Edits to a minibinder against a Dietzia DUF559 protein

The target is a DUF559 domain-containing protein from Dietzia, and the sequence used here may be just one domain of it. The site is mostly helical, with a nonpolar stretch bordered by charged side chains and loops. Every structure and outcome described here is a computed prediction, and none is a laboratory measurement.

Target sequence: MSRTALDLARWQHDPLKATMAIDAVCNITNTPVSEVQTYARTTKGLHDYQRAMGLLEHCDYRAGSPRETWLRLIIEDSPLPMPDLQVEISDSASSHIVTADLAYREEKVALHYDGEHHLDREQRDWDSNVTARLFDEGWLDLRITAGMLRDPQTLLRRIAEMLRRQGRTDV

Starting binder: MSEKAKEILEEFKEAVIPIIKAFLDEDGPEDPELEREFHKMLNALREDFRRRLKEEEEAEEEAQ

The two are predicted to dock like this:
Amino acid sequence: MSRTALDLARWQHDPLKATMAIDAVCNITNTPVSEVQTYARTTKGLHDYQRAMGLLEHCDYRAGSPRETWLRLIIEDSPLPMPDLQVEISDSASSHIVTADLAYREEKVALHYDGEHHLDREQRDWDSNVTARLFDEGWLDLRITAGMLRDPQTLLRRIAEMLRRQGRTDV
Amino acid sequence: MSEKAKEILEEFKEAVIPIIKAFLDEDGPEDPELEREFHKMLNALREDFRRRLKEEEEAEEEAQ
Repeated sequence: MSRTALDLARWQHDPLKATMAIDAVCNITNTPVSEVQTYARTTKGLHDYQRAMGLLEHCDYRAGSPRETWLRLIIEDSPLPMPDLQVEISDSASSHIVTADLAYREEKVALHYDGEHHLDREQRDWDSNVTARLFDEGWLDLRITAGMLRDPQTLLRRIAEMLRRQGRTDV
Repeated sequence: MSEKAKEILEEFKEAVIPIIKAFLDEDGPEDPELEREFHKMLNALREDFRRRLKEEEEAEEEAQ
């Protein structure tokens, strides 16, 4: 799969789509990006090696969908702090509430993409009951849509506002 | 890993590539319906791959 991921990256000139392709292949095949990096470093005559290594620095095989990759890269290219990926959130009794696509653990801000869009999962349910349970534990959540991803400046301002509401002062 | 299991893995790899390419060529991440179909196709493909690989492992154990 490491060769396949690199071939997809080479085929796609758009860096965002190339990163999405690598993440998707690695996620569905459960291949850590470190294996792809090792393959690239040990393969003689690899075409576009420098571009491939540059793309791999931004990849994360835990991204359950290409939209998660898109959201992650929007935040990465901004002044905002980076959230954690695939954050399991539980209540005070250690009962699982939800696994957030991205979350700021200290500020208790969860970011999730609406719907059933994870390559390695059968189904995930994020509804008003989950939001209420998160609120009871001091969490705020943001439901992210495709339209929000197409307007990253507005999305980033909303994330910053949520972080400020939860006590962060440097955003 | 048996030669048959290696063939199953190669078939999986070759089936995944065109699905990912088509999704990205259609700007799928911008379209919720395309994204739902993408996940459905890849999950079905992965489950088929898991089943075939498990059947090969069971057949190999019985032959020994």

The binder is a 64-residue chain with two helices joined by a loop. Its first helix lies along the target's L8, W11, M20, A21, A24, V25 and I28. Its loop passes the target's K17, R67 and W70, and its second helix faces target P66, R67 and the loop around H118. Each candidate is made from, and compared with, the parent sequence, meaning the best design up to that point. Edits always refer to the binder, and target residues are identified as such.

The first candidate is P29Y, in the binder's loop. The proline rests against target M20 and W70, and its backbone hydrogen-bonds to target R67. It seems that P29Y, when placed in the starting design, is highly favorable to predicted binding. The tyrosine keeps those contacts and adds target K17, although binder E30 loses a backbone hydrogen bond to target R150. A broad aromatic ring probably covers the methionine, the tryptophan and the lysine's aliphatic stem more fully than proline can. P29Y is carried forward.

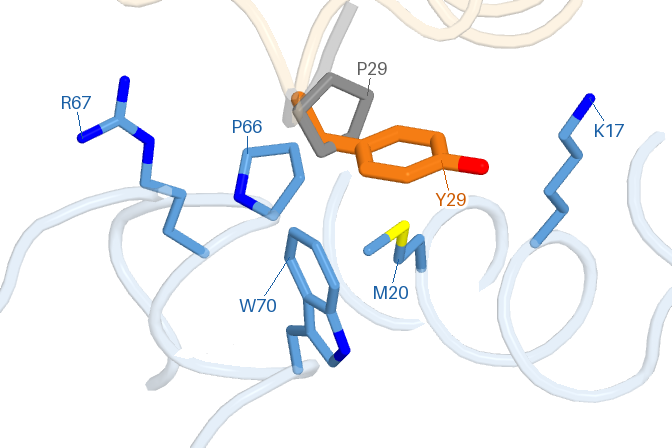
P29Y among target K17, M20, P66, R67 and W70, with the old side chain gray, the new one orange and the target's residues blue. Dashes in these pictures mark polar contacts in a single prediction; the description keeps to bonds found in a majority of the models.

F38A changes a phenylalanine in the second helix that lies against target P66. The F38A variant is predicted to bind the target far worse. Alanine makes no lasting contact, and binder L24 and H39 lose touch with target Q12 and S65, respectively. Aromatic rings sit well against proline, and a methyl group is likely too short to replace one here. F38 stays.

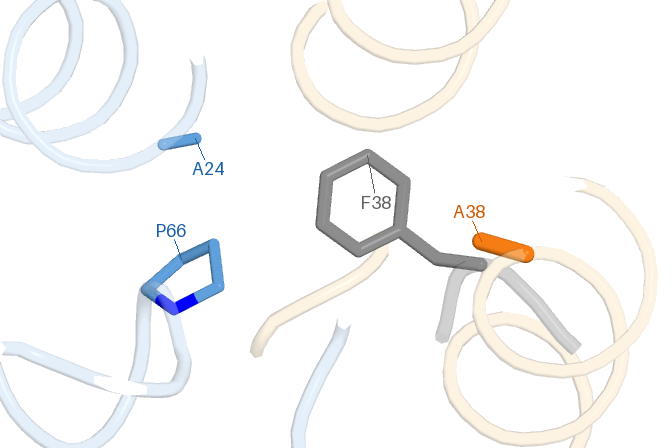
F38A beside target A24 and P66.

I20L+Y29L+H39Q alters all three segments of the binder. I20 sits among target L8, A21, A24 and V25, Y29 covers target K17, M20 and W70, and H39 meets target S65 and H118. Computed binding strength for this variant seems far lower than for the parent sequence. The prediction finds no reliable placement, so there are no new contacts to read and no single edit to blame. The candidate is dropped.

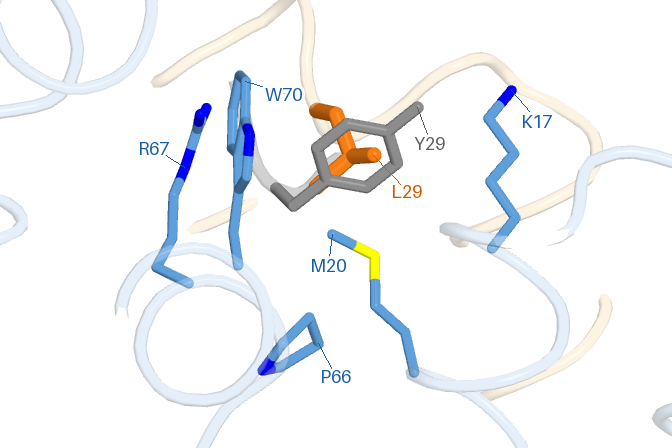
Y29L with target K17, M20, P66, R67 and W70.

In K13R+R36M+L42A, binder K13 touches target M1, R36 has no regular partner, and L42 touches target I28. The combination leaves the design about an equally good binder in the prediction. R13 and A42 keep the old partners and M36 reaches target L119, while the hydrogen bond from binder Y29 to target R67 disappears. These positions may be tolerant, or small gains and losses may cancel. The parent sequence is unchanged.

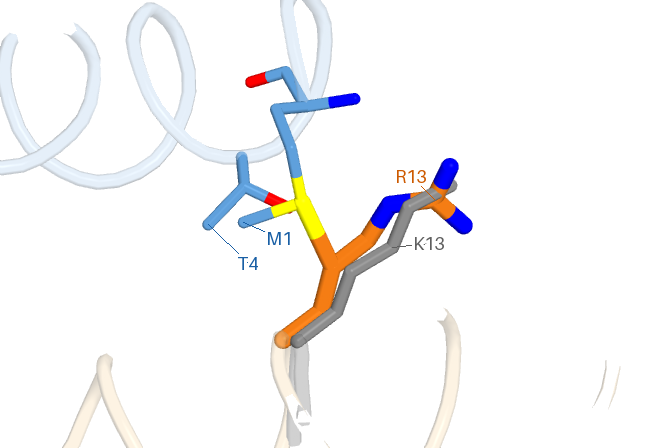
K13R near target M1 and T4.

N43Y replaces a second-helix asparagine that only grazes target H118. In silico, N43Y should not appreciably alter affinity for the target. The tyrosine reaches target L119 and D120, but added contact with this edge of the site apparently counts for little. The edit is not adopted.

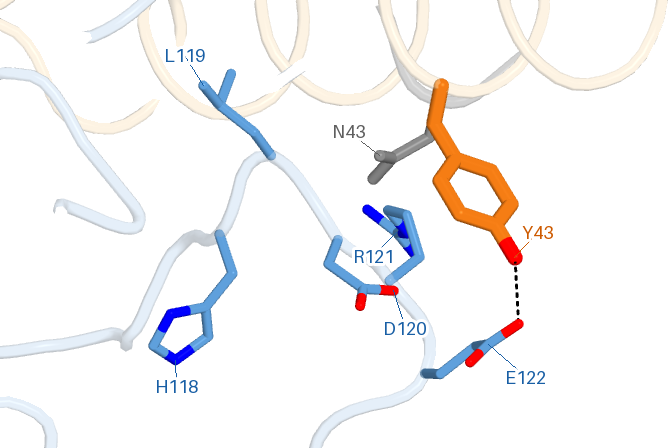
N43Y alongside target H118, L119, D120, R121 and E122.

L34A+E35D+K54E includes only one residue in steady contact with the target. That is E35, which forms a salt bridge and a hydrogen bond with target R67 and lies near the like-charged target E116. This set seems inconsequential for predicted binding. D35 still touches R67 but loses both polar interactions, binder H39 gains a hydrogen bond to the backbone of target G64, and A34 and E54 remain uninvolved. Keeping a negative charge near the arginine may be enough. The parent sequence stands.

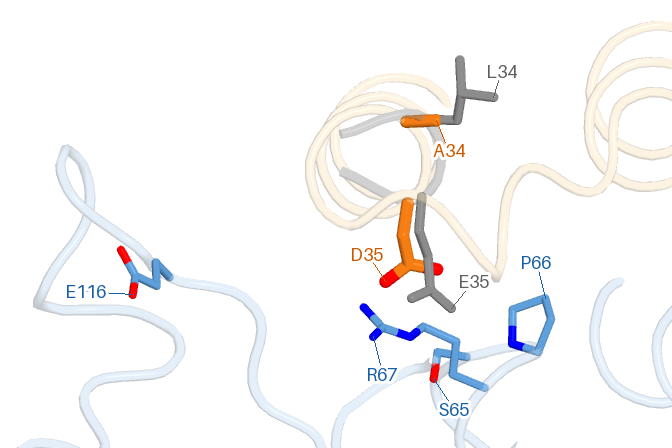
E35D and L34A, shown with target S65, P66, R67 and E116.

K13E+E30V+E35Y edits the binder residues that meet target M1, W70 and R67, in that order. The variant is expected to bind much worse and is discarded. It has no dependable modelled position on the target. Removing two acidic side chains near a basic patch is a plausible cause, but their effects cannot be separated from each other or from K13E.

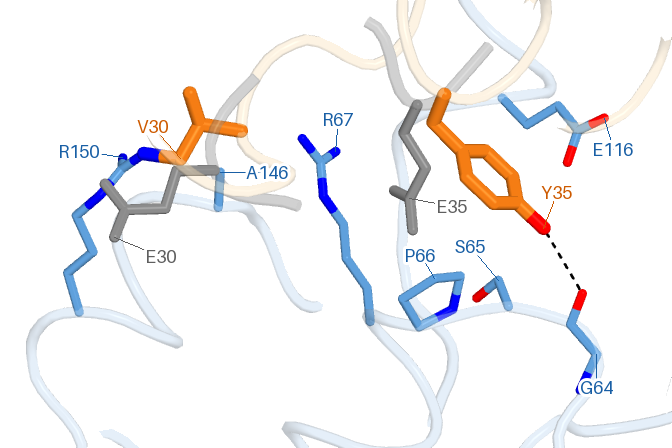
E35Y and E30V, shown with target G64, S65, P66, R67, E116, A146 and R150.

Y29L now comes on its own, replacing the ring that covers target K17, M20 and W70. Predicted binding strength falls far below that of the parent sequence, and the binder has no convincing placement. Leucine is nonpolar but branched, so the position probably depends on shape, with both rings, proline and tyrosine, fitting better. This edit could by itself explain the earlier result for I20L+Y29L+H39Q, which leaves those other two edits unjudged. Y29 stays.

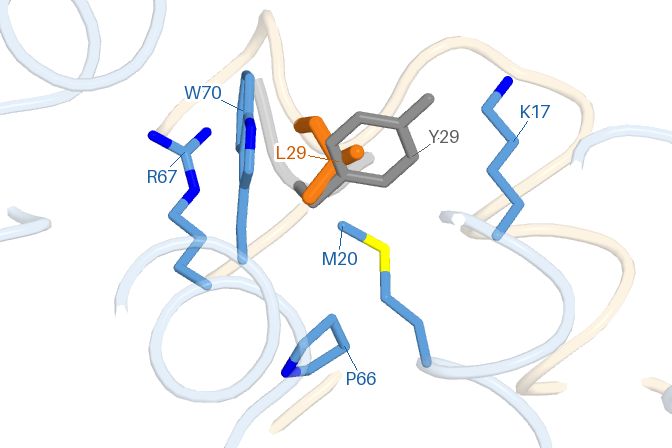
Y29L against target K17, M20, P66, R67 and W70.

In K21S+D27V+K40L, binder K21 lies along target W11, D27 forms a salt bridge with target K17, and K40 touches target L119. These edits leave a weaker binder by prediction. The new side chains only brush the target, S21 at L8, V27 at K17 and L40 at L119. Losing the charge pair or the long side chain over the tryptophan could each contribute. None of the three is kept.

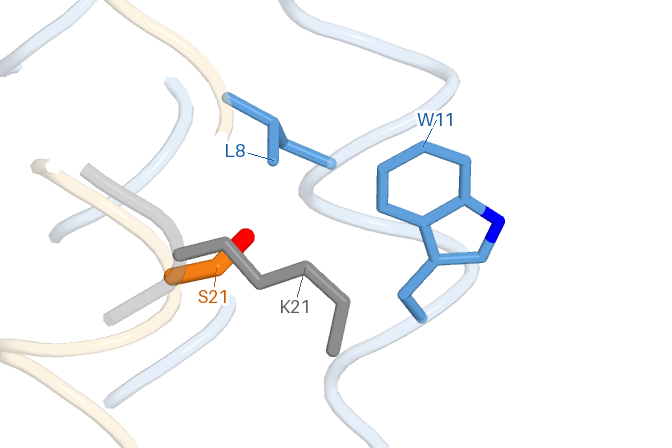
K21S near target L8 and W11.

K13L changes the first-helix lysine that touches target M1. In silico, K13L should raise affinity for the target. Leucine keeps the same partner, while nearby contacts shift: binder L24 gains target W11 and K17 but loses Q12, and target L8 now meets binder K21 in place of I20. A nonpolar side chain likely suits the methionine better than a charged one, and leucine also favors helix formation. K13L joins the parent sequence.

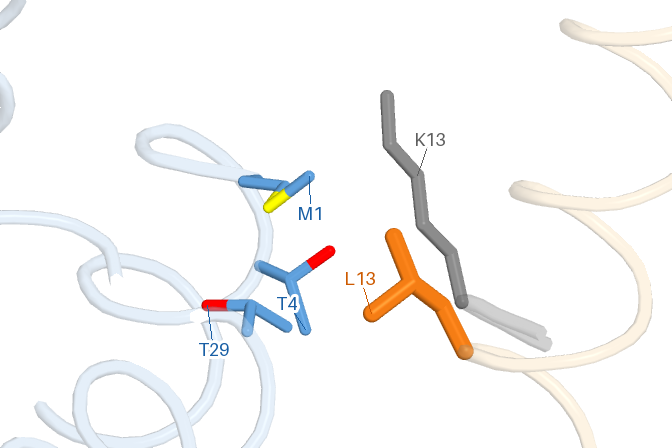
K13L with target M1, T4 and T29.

I17Q+L24Y+H39V edits both helices. I17 touches target T4, L24 nestles among target W11, K17, M20 and A21, and H39 meets target S65 and H117. It seems that this combination is strongly unfavorable to modelled binding. Yet contacts remain plentiful: Q17 adds target L8, Y24 trades W11 for P66 and hydrogen-bonds to the backbone of target M20, and V39 moves to target L119. The contacts do not explain the size of the drop, though a bulkier residue at 24 may strain the fit. The candidate is set aside.

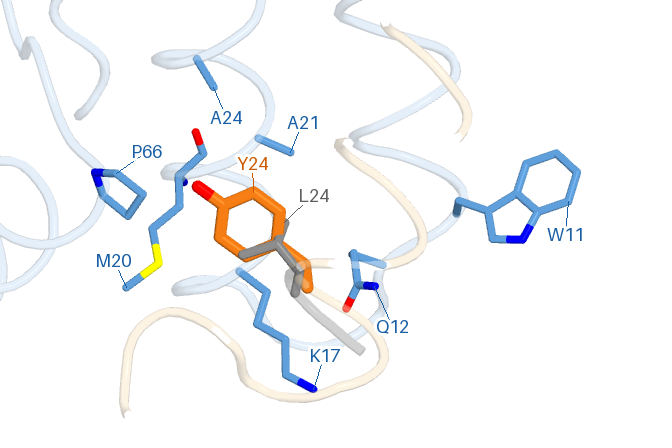
L24Y among target W11, Q12, K17, M20, A21, A24 and P66.

E35K reverses the charge of the glutamate that pairs with target R67. The E35K variant is predicted to bind far worse, with no trustworthy arrangement of the complex. Lysine would put one positive charge beside another, so repulsion is the likely reason. A preference for acid here also fits the tolerated set containing E35D and the unfavorable set containing E35Y. E35 stays.

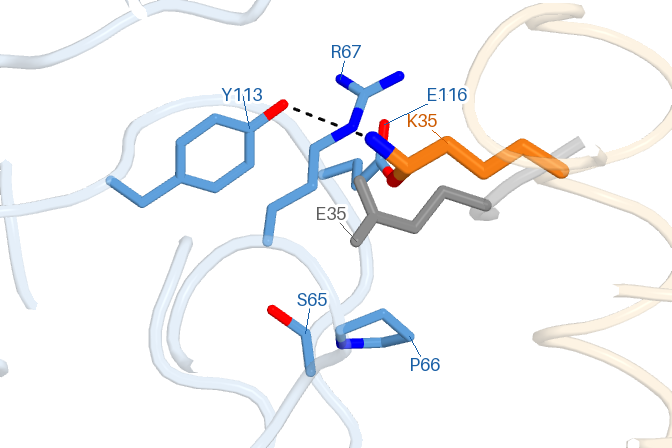
E35K near target S65, P66, R67, Y113 and E116.

In I20F+Y29I+N43T, binder I20 contacts target A21, A24 and V25, Y29 contacts target K17, M20 and W70, and N43 skims target D120. Expected binding strength is much lower than for the parent sequence, and the binder cannot be placed with confidence. Isoleucine at 29 may share leucine's poor fit, and phenylalanine may crowd position 20, but neither is tested alone. The parent sequence is retained.

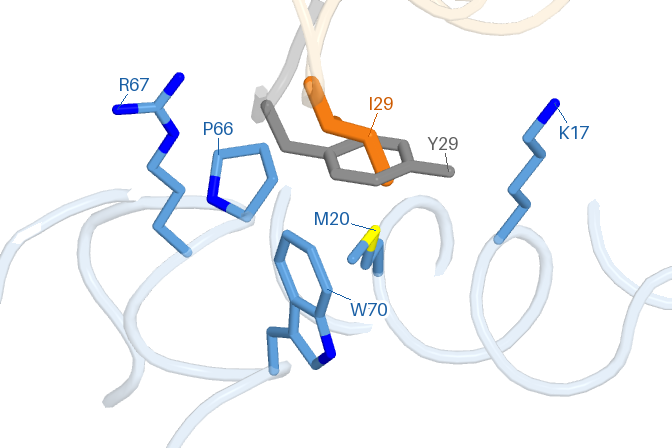
Y29I with target K17, M20, P66, R67 and W70.

I17A+P32D+N43Y changes an isoleucine touching target T4, a proline at the start of the second helix with no stable partner, and the asparagine that skims target D120. The set leaves the design a stronger predicted binder. D32 forms a salt bridge with target R67 and a hydrogen bond with target H117, A17 touches target L8, and Y43 has no persistent contact. Binder D25 also gains a hydrogen bond to target Q12. Another acid beside R67 is an appealing explanation, particularly as N43Y alone did little in an earlier parent sequence, but P32D is not isolated from the other edits. All three are carried forward.

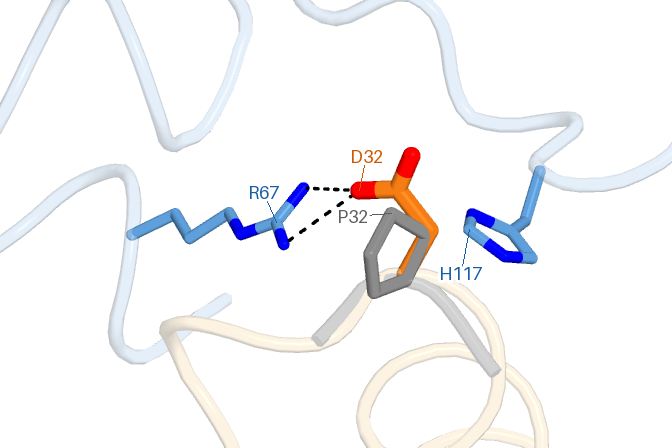
P32D beside target R67 and H117.

E33S replaces a second-helix glutamate that does not engage the target. In silico, E33S should leave affinity about where it is. Serine also finds no partner, and neighboring D32 loses its close packing with target H117 while keeping its polar interactions. Position 33 probably contributes little to the interface, and the edit is not kept.

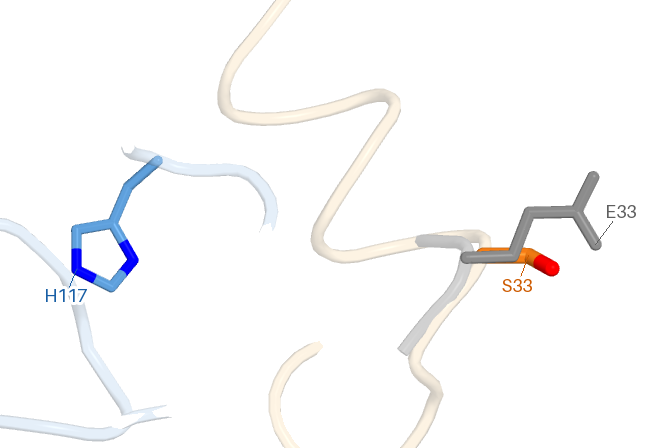
E33S near target H117.

In F23M+D25Q+K40R, binder F23 leans on target P66, D25 hydrogen-bonds to target Q12, and K40 makes no consistent contact in this parent sequence. These edits seem highly unfavorable to predicted binding and yield no credible bound structure. Losing an aromatic ring at target P66 would echo F38A, although the other two edits may share responsibility. The candidate is not taken forward.

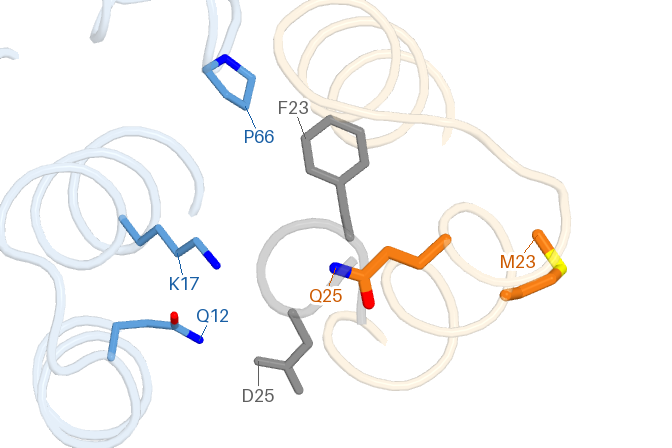
F23M and D25Q, with the variant laid onto the earlier design's pose, near target Q12, K17 and P66.

I20W+L24Q+Y29D edits three central residues. I20 lies among target L8, A21, A24 and V25, L24 against target Q12, M20 and A21, and Y29 over target K17, M20 and W70. The variant is computed to bind far worse, and its position on the target is unresolved. Adding bulk at 20 and polar groups at 24 and 29 probably disrupts the nonpolar center, in unknown proportions. The parent sequence stays.

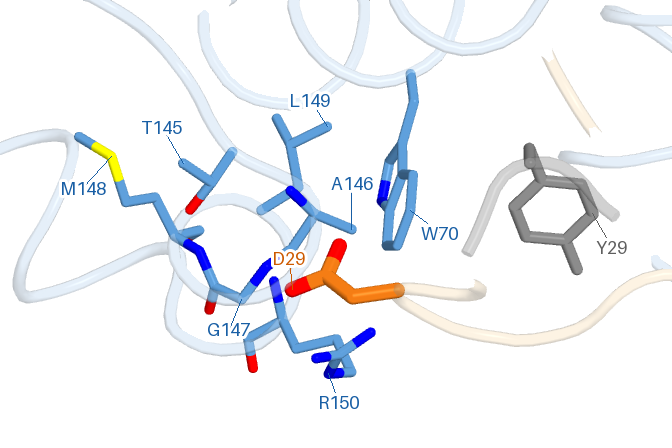
Y29D, with the variant laid onto the earlier design's pose, shown with target W70 and T145 through R150.

In L9V+E30K+D32E, binder L9 touches target M1, E30 touches target W70, and D32 engages target R67 and H117. Modelled binding strength for this variant seems lower than for the parent sequence. V9 scarcely reaches M1, while K30 keeps W70 and gains a backbone hydrogen bond to target R150. E32 retains the salt bridge but loses H117 and approaches the like-charged target D114, and binder Y29 loses its hydrogen bond to R67. The longer acid may overreach, though the other edits could also matter. The candidate is dropped.

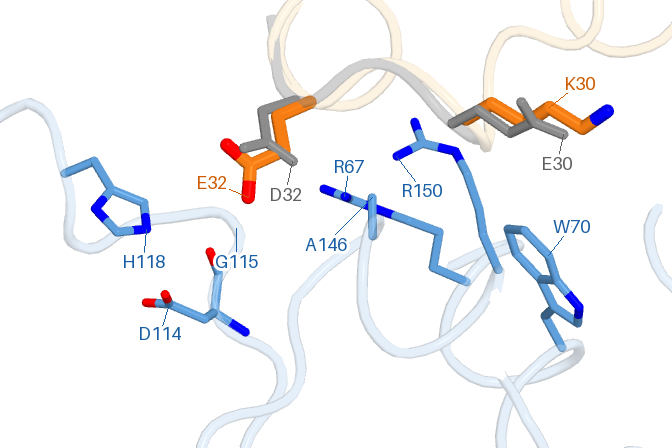
D32E and E30K, shown with target R67, W70, D114, G115, H118, A146 and R150.

The best design overall is K13L+I17A+P29Y+P32D+N43Y. It is predicted to bind far better than the starting design, and its interface is modelled with confidence.

Final binder: MSEKAKEILEEFLEAVAPIIKAFLDEDGYEDDELEREFHKMLYALREDFRRRLKEEEEAEEEAQ

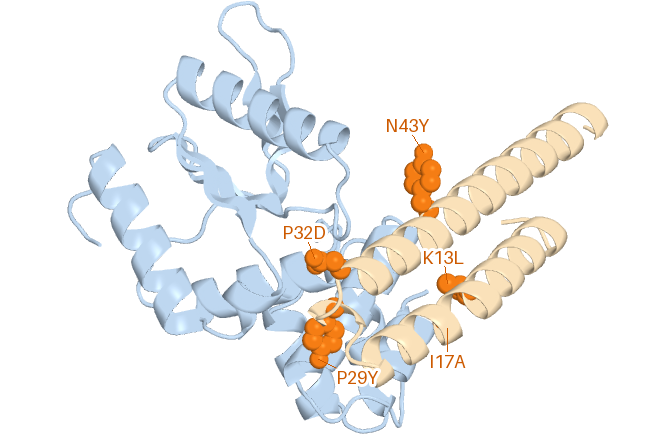
The whole final complex, with the target pale blue, the binder pale orange and the side chains that differ from the start as orange spheres.

For this target, the predictions favor a closely fitted nonpolar center with acidic residues around it. Single edits give the firmest evidence, and they support tyrosine at binder position 29 over target K17, M20 and W70, phenylalanine at 38 against target P66, an acid at 35 facing target R67, and leucine at 13 beside target M1. Combined edits suggest, less certainly, keeping I20 and L24 on the target's nonpolar stretch, F23 at target P66, D27 opposite target K17, and the short acid D32 between target R67 and H117. Binder positions 33 and 43 appear permissive, as perhaps are 34, 36, 42 and 54. The predictions argue against a branched aliphatic residue at 29, a very small side chain at 38 and a positive charge at 35, and they counsel caution with added bulk at 20 or 24.